Biochemist: The target is vitellogenin-1 (vit-1) from Caenorhabditis elegans: SVCKVQKNQIRTFDDVLYNTPLTTCYSLIAKDCSEEPTFAVLSKKTEKNSEEMIIKVIRGEQEIVAQLQNEEIRVKVDGKKILSEDYSAHQIERLGESDIVIELPEGEVRFDGYTIKTQLPSYSRKNQLCGLCGNNDDESTNEFYTSDNTETKDIEEFHRSYLLKNEECE

The starting antibody Fv is: VH: EVQLVQSGAEVKKPGSSVKVSCKASGGTFSNYAISWVRQAPGQGLEWMGVIIPIFGTANYAQKFQGRVTITADESTSTAYMELSSLRSEDTAVYYCARGKYRGSYFDYWGQGTLVTVSS VL: NFMLTQPHSVSESPGKTVTISCTRSSGSIASYYVQWYQQRPGSAPTTVIYEDNQRPSGVPDRFSGSIDSSSNSASLTISGLKTEDEADYYCQSYDSSTHYVVFGGGTKLTVL

The predicted pose of the binder on its target:
Amino acid sequence: SVCKVQKNQIRTFDDVLYNTPLTTCYSLIAKDCSEEPTFAVLSKKTEKNSEEMIIKVIRGEQEIVAQLQNEEIRVKVDGKKILSEDYSAHQIERLGESDIVIELPEGEVRFDGYTIKTQLPSYSRKNQLCGLCGNNDDESTNEFYTSDNTETKDIEEFHRSYLLKNEECE
Amino acid sequence: EVQLVQSGAEVKKPGSSVKVSCKASGGTFSNYAISWVRQAPGQGLEWMGVIIPIFGTANYAQKFQGRVTITADESTSTAYMELSSLRSEDTAVYYCARGKYRGSYFDYWGQGTLVTVSS
Amino acid sequence: NFMLTQPHSVSESPGKTVTISCTRSSGSIASYYVQWYQQRPGSAPTTVIYEDNQRPSGVPDRFSGSIDSSSNSASLTISGLKTEDEADYYCQSYDSSTHYVVFGGGTKLTVL
Repeated sequence: SVCKVQKNQIRTFDDVLYNTPLTTCYSLIAKDCSEEPTFAVLSKKTEKNSEEMIIKVIRGEQEIVAQLQNEEIRVKVDGKKILSEDYSAHQIERLGESDIVIELPEGEVRFDGYTIKTQLPSYSRKNQLCGLCGNNDDESTNEFYTSDNTETKDIEEFHRSYLLKNEECE
Repeated sequence: EVQLVQSGAEVKKPGSSVKVSCKASGGTFSNYAISWVRQAPGQGLEWMGVIIPIFGTANYAQKFQGRVTITADESTSTAYMELSSLRSEDTAVYYCARGKYRGSYFDYWGQGTLVTVSS
Repeated sequence: NFMLTQPHSVSESPGKTVTISCTRSSGSIASYYVQWYQQRPGSAPTTVIYEDNQRPSGVPDRFSGSIDSSSNSASLTISGLKTEDEADYYCQSYDSSTHYVVFGGGTKLTVL
């Protein structure tokens, strides 16, 4: 299953397409919400009216942040900028000058500055996925569960529940 | 502005446990790193562990592995540190501190919580 | 799994310059950023230098930080010493092998 985030739209793991204009605040895209989380994927816009994104992947004891700068992907691991020859030591693969794959415990995230593709096995989980990509349960109806696991039919409420507002973003 | 406000001082007996809270006001911790650092009287700073609340998993210094539990409640913007099997050498001021990522500097510190362990 | 070693104490007269060292025992000091904290008695620490040589807003420019790869050390330099600079100073870095934050032992600065 693949979740795609691009051009203010999300196509969920369950193939549901909706508009969600991301902001300069991080939003939770996909997370292992089991009792023992193994990964989280977050994203924000670089600027309010941009289609360009910054991605944050939390994986085990590592925090990976990537963004496009000057037409090249720049990657930081735990706040330290790393060079492309060191990517493989961090389970990151460079596919092109602006295109990378970040391994997850049971999948991968592909990112090029404008598109995020999170790919997970369709059978994946000890427990449930959560976030704007949905729960990957192969059902396309009534799949909007807020961050407190409350079912909603309101897309704005759903999106807002995964938005991480703070003093530095809008 | 962000402030980290910790729970009040505690006096505990050896063998018991203590749970100290750390609440963010004016901000949130969700995608920040929240560390706990202690300082025994007349001693230096000692890092105990860290949590990133949006992720939910904590990492502990080896010295405290098995005795410390660090948790976070995103809905109240509060982190907790619980230390069990207390001994007199655990008498210290316990600080929470926020950083933008693991290994970053701490941009905000709590005021500290004195925990006194005496019989 | 490394240690950061600081002198136990340093002293200097008002108006002069003092340098506090922070030496890493194994691995390169340049591998991760070094932070410096000031702590007055009874108070929480405050950041005076982050990311090797950056000052937070409100910290005077007479505080500076540097890295010396040849001695495998970081330094905090305080010029134009004032009596209000009398405090304990801690360096801090990160151990990627254990994922631990590491503090130096601390340096007591006395301004005579």

Structural biologist: All structures and outcomes here are computed predictions of the interface, with no experiment behind them.

Biochemist: Numbering sequentially along each chain, what does light S97R+Y100W do?

Structural biologist: The starting design has no reliable pose, so these CDR-L3 residues have no assignable contacts. The variant fares equally poorly in silico and is dropped. Its placement remains uncertain.

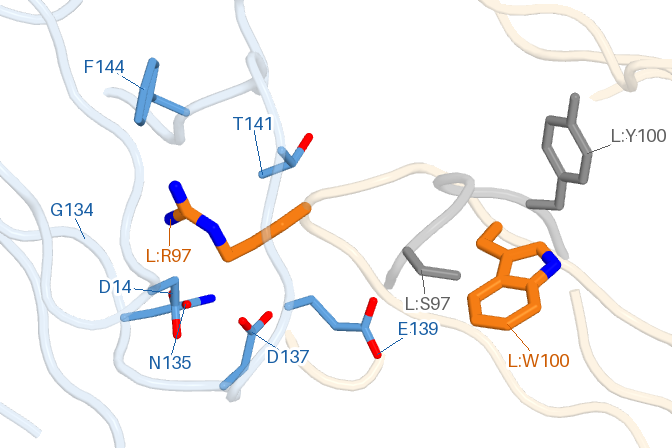
Light S97R+Y100W, with the old binder overlaid on the new pose: old side chains gray, new ones orange, and target residues including D137, E139 and F144 blue. Throughout, dashed lines are the polar contacts of just the one model drawn; the description keeps to bonds found in a majority of the models.

Biochemist: And heavy V50A+Y105A+Y108I with light Y100W?

Structural biologist: Again, there are no earlier contacts to compare. The calculation strongly favors this combination, which becomes the parent sequence. A defined pose appears, yet none of the new residues consistently touches the target. Smaller heavy-chain side chains may let the loops settle differently, but no single mutation can take credit.

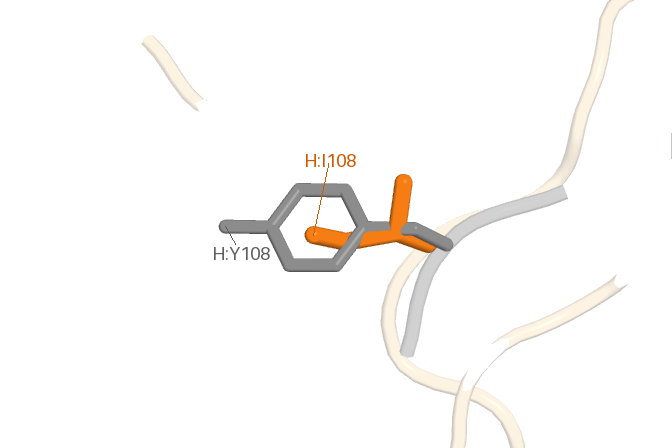
Heavy Y108I, with no target residue close enough to draw.

Biochemist: What about heavy A50W+A105Y+I108Y?

Structural biologist: None of these positions makes lasting target contact, but the variant underperforms badly in silico. With both CDR-H3 tyrosines restored and a bulky residue at heavy 50, the pose becomes unreliable.

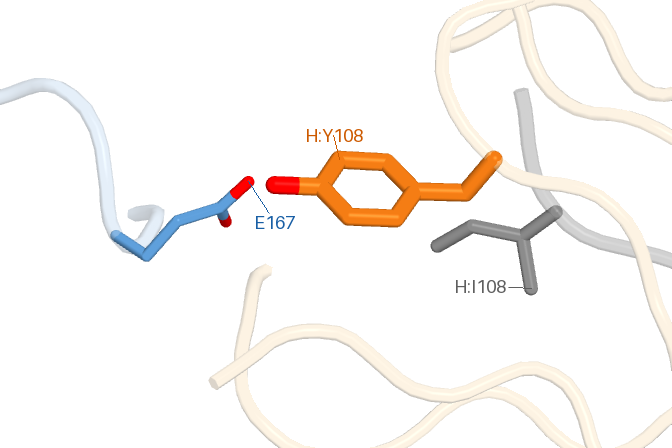
Heavy I108Y beside target E167.

Biochemist: And heavy A50G+A105Y+I108Y?

Structural biologist: The same noncontacting residues change, and the result is again strongly disfavored. The pose is lost with glycine as with tryptophan, which suggests that one or both tyrosines are the problem, though heavy 50 might also need alanine.

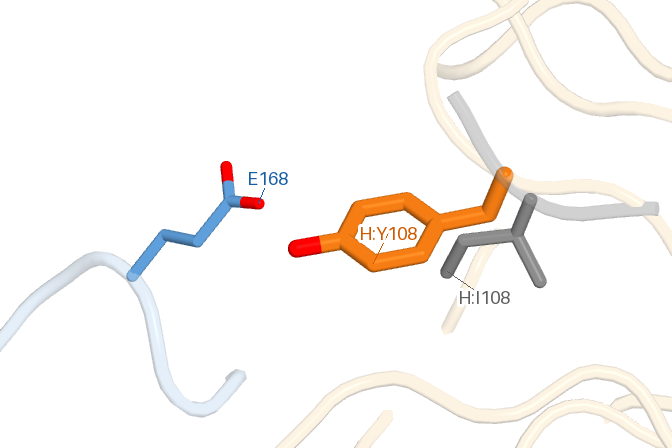
Heavy I108Y beside target E168.

Biochemist: How does heavy S35N+A50G with light Y32N fare?

Structural biologist: The heavy residues have no steady target partners, while light Y32 in CDR-L1 hydrogen-bonds to the target's D78 backbone and rests against D78 and K80. The set is predicted to destabilize the complex greatly. Light N32 only grazes K80, perhaps lacking the ring's reach. Despite new polar contacts elsewhere, heavy I54 loses target L42 and L164, and heavy F55 loses its backbone bond to target K31.

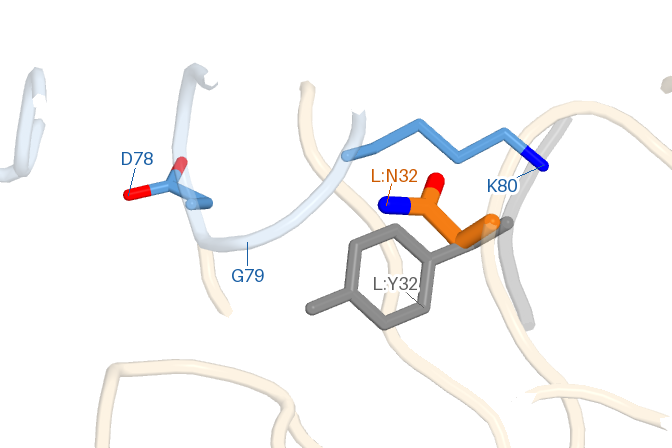
Light Y32N with target D78, G79 and K80.

Biochemist: What if light Y32N comes with heavy G103N?

Structural biologist: Heavy G103 has no persistent contact, and light Y32 holds target D78 and K80. This pair also underperforms by a wide margin in silico. Heavy N103 gains packing and a backbone bond with D78, but light N32 hardly reaches K80. The gains may not repay the lost ring, or the loop may need glycine's flexibility.

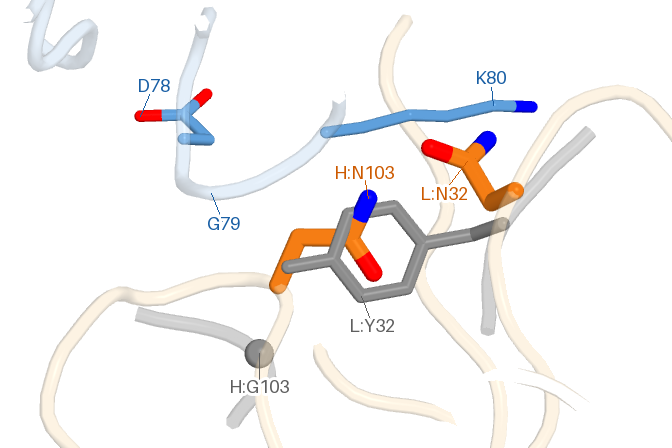
Light Y32N and heavy G103N with target D78, G79 and K80.

Biochemist: What happens with heavy N31V and light Y94N?

Structural biologist: Heavy N31 lies against target L164; light Y94 packs against and hydrogen-bonds to target D78. The calculation heavily disfavors the pair. No dependable pose remains, plausibly because the tyrosine's hold on D78 is gone, although the valine could contribute.

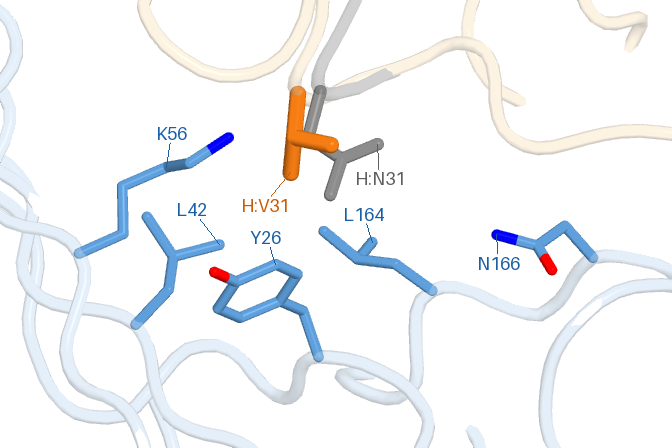
Heavy N31V with target residues including Y26, K56 and L164.

Biochemist: And heavy N31D+G99S with light Y32H?

Structural biologist: Beforehand, heavy N31 touches target L164, heavy G99 has no regular partner, and light Y32 meets target D78 and K80. These mutations are predicted to stabilize the complex, and all enter the parent sequence. Heavy D31 keeps L164 and adds a salt bridge and backbone hydrogen bond to target K56. Light H32 preserves the D78 backbone bond and K80 packing, while heavy S99 makes no steady contact. Charge pairing is a likely contributor, though this trial doesn't isolate it.

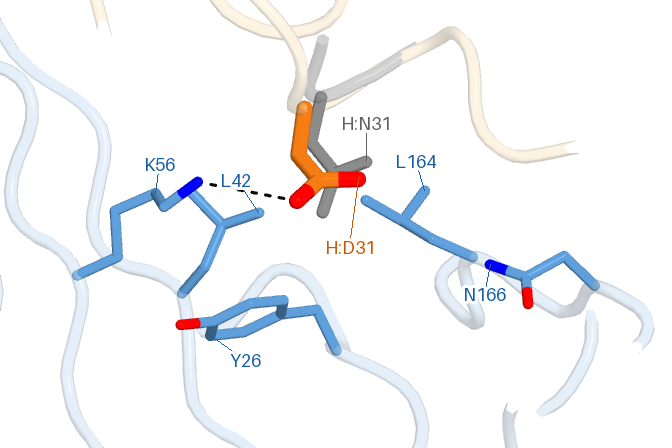
Heavy N31D with target residues including Y26, K56 and L164.

Biochemist: What about heavy Y101K+G103K with light H32D?

Structural biologist: Heavy Y101 lies against target E63, V65 and G79. Heavy G103 and light H32 both bond to the target's D78 backbone, and H32 also contacts K80. The variant is sharply disfavored by the calculation and has no trustworthy pose. Lysines might seem suited to this acidic patch, but losing two rings and a glycine probably spoils the fit.

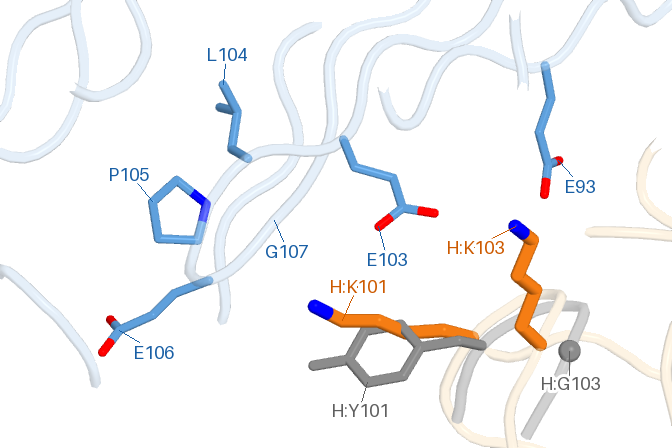
Heavy Y101K+G103K, with the old binder overlaid on the new pose, near target residues including E93, E103 and E106.

Biochemist: What does heavy T28P do alone?

Structural biologist: This CDR-H1 threonine rests on target N166. Proline slightly outperforms it in silico and is carried forward. It contacts both N166 and E168, while the heavy G27 backbone gains a hydrogen bond to target E167. Proline's rigidity may hold the loop in a suitable shape.

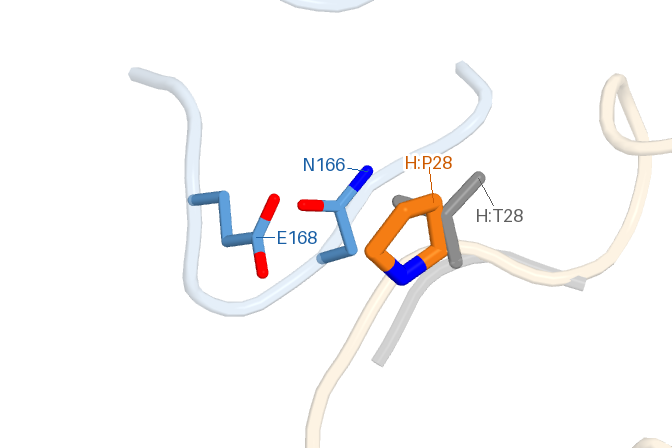
Heavy T28P with target N166 and E168.

Biochemist: And heavy P28T+A58P with light H32N?

Structural biologist: Heavy P28 touches target N166 and E168, heavy A58 has no stable contact, and light H32 engages target D78 and K80. A slight destabilization is predicted. Heavy T28 hydrogen-bonds to N166, but the neighboring bond to target E167 disappears. Heavy P58 adds no contact, and light N32 merely brushes K80. Either weakened patch could account for the decline.

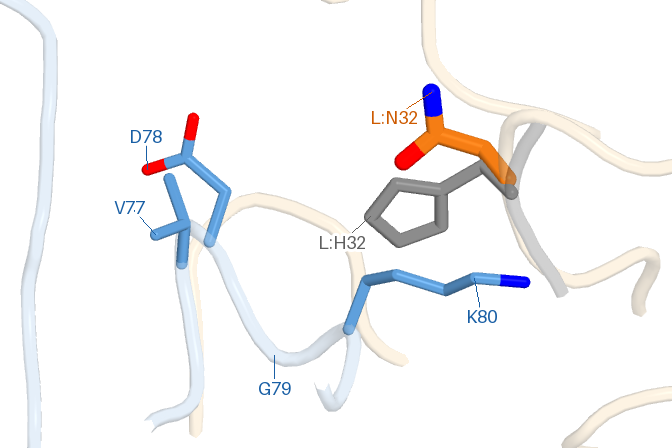
Light H32N with target V77, D78, G79 and K80.

Biochemist: How about heavy G26R with light S31Q?

Structural biologist: Heavy G26 skims target E167 and E168, and light S31 skims target K80. The prediction is essentially unchanged, so the parent sequence stays. Heavy R26 packs against E167 without a salt bridge, and light Q31 remains marginal. Both positions seem peripheral.

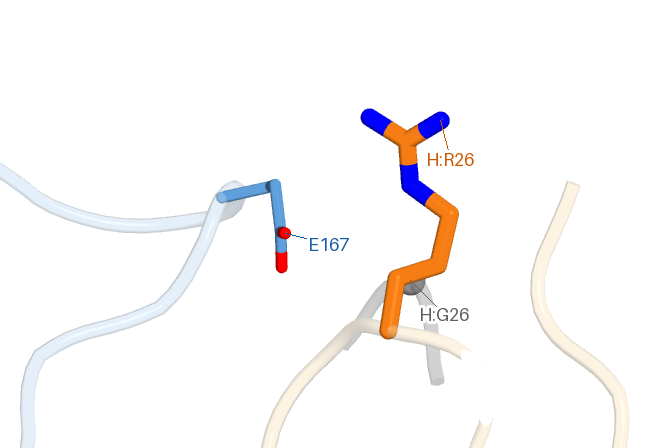
Heavy G26R with target E167.

Biochemist: What follows from heavy D31N with light H32N?

Structural biologist: Heavy D31 pairs with target K56 and touches Y26 and L164; light H32 contacts target D78 and K80. The calculation mildly disfavors the change. Heavy N31 retains L164 and the backbone bond to K56 but loses Y26 and the salt bridge, while light N32 loses the D78 bond. That fits a role for both charge and ring without separating them.

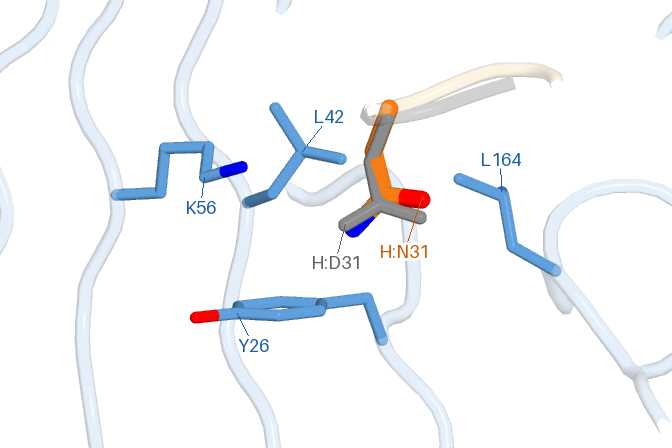
Heavy D31N with target Y26, L42, K56 and L164.

Biochemist: And heavy G26K+T57W?

Structural biologist: Heavy G26 is at the fringe of target E167 and E168, and heavy T57 scarcely meets target P37. The pair underperforms in silico. Heavy K26 rests against E167, W57 still only grazes P37, and heavy D31 loses target L164. Since arginine was tolerated at heavy 26, tryptophan is the likelier cause, but the contacts don't show how.

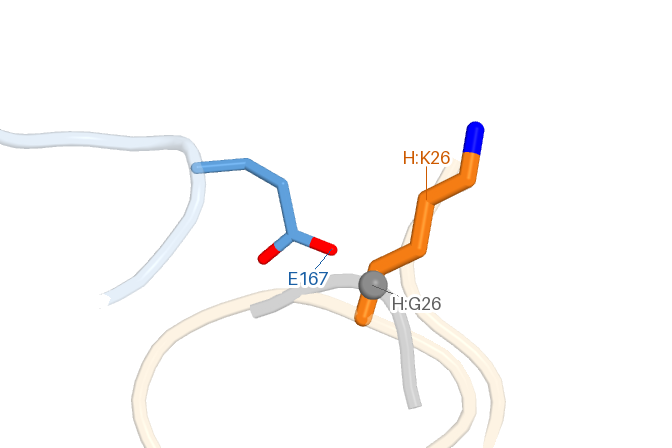
Heavy G26K with target E167.

Biochemist: Which design comes out best overall?

Structural biologist: The one carrying heavy T28P+N31D+V50A+G99S+Y105A+Y108I and light Y32H+Y100W. It far outperforms the start in silico, with a confidently predicted interface: VH: EVQLVQSGAEVKKPGSSVKVSCKASGGPFSDYAISWVRQAPGQGLEWMGAIIPIFGTANYAQKFQGRVTITADESTSTAYMELSSLRSEDTAVYYCARSKYRGSAFDIWGQGTLVTVSS VL: NFMLTQPHSVSESPGKTVTISCTRSSGSIASHYVQWYQQRPGSAPTTVIYEDNQRPSGVPDRFSGSIDSSSNSASLTISGLKTEDEADYYCQSYDSSTHWVVFGGGTKLTVL

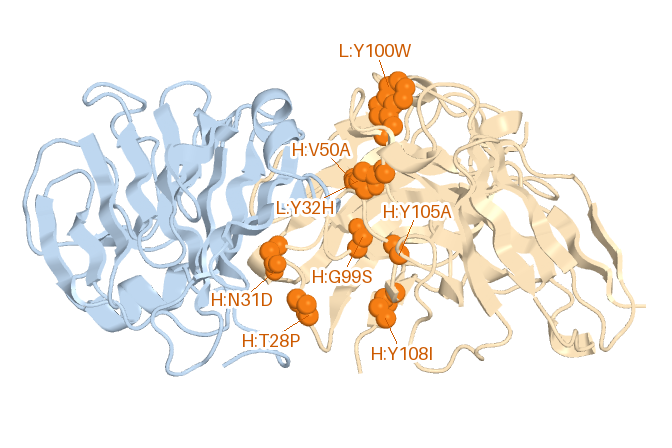
The final complex, with the target pale blue, the binder pale orange and side chains that differ from the start as orange spheres.

Biochemist: So what does this target want from a binder?

Structural biologist: The predictions favor an acidic residue at heavy 31 facing target K56 and, modestly, proline at heavy 28 beside target N166 and E168. Hydrophobic heavy I52, I54 and F55 cover the target's strand residues L28, F39, L42 and I58. Heavy Y101 and R102 supply packing around target E63, with R102 adding hydrogen bonds. The target's loop from D78 to K80 is best met by rings that can hydrogen-bond, histidine or tyrosine at light 32 and tyrosine at light 94, alongside the backbone of heavy G103.

The calculation disfavors combinations that put asparagine or aspartate at light 32, lysines at heavy 101 and 103, or tyrosines at heavy 105 and 108. At those last two positions, it prefers alanine and isoleucine even though neither steadily touches the target.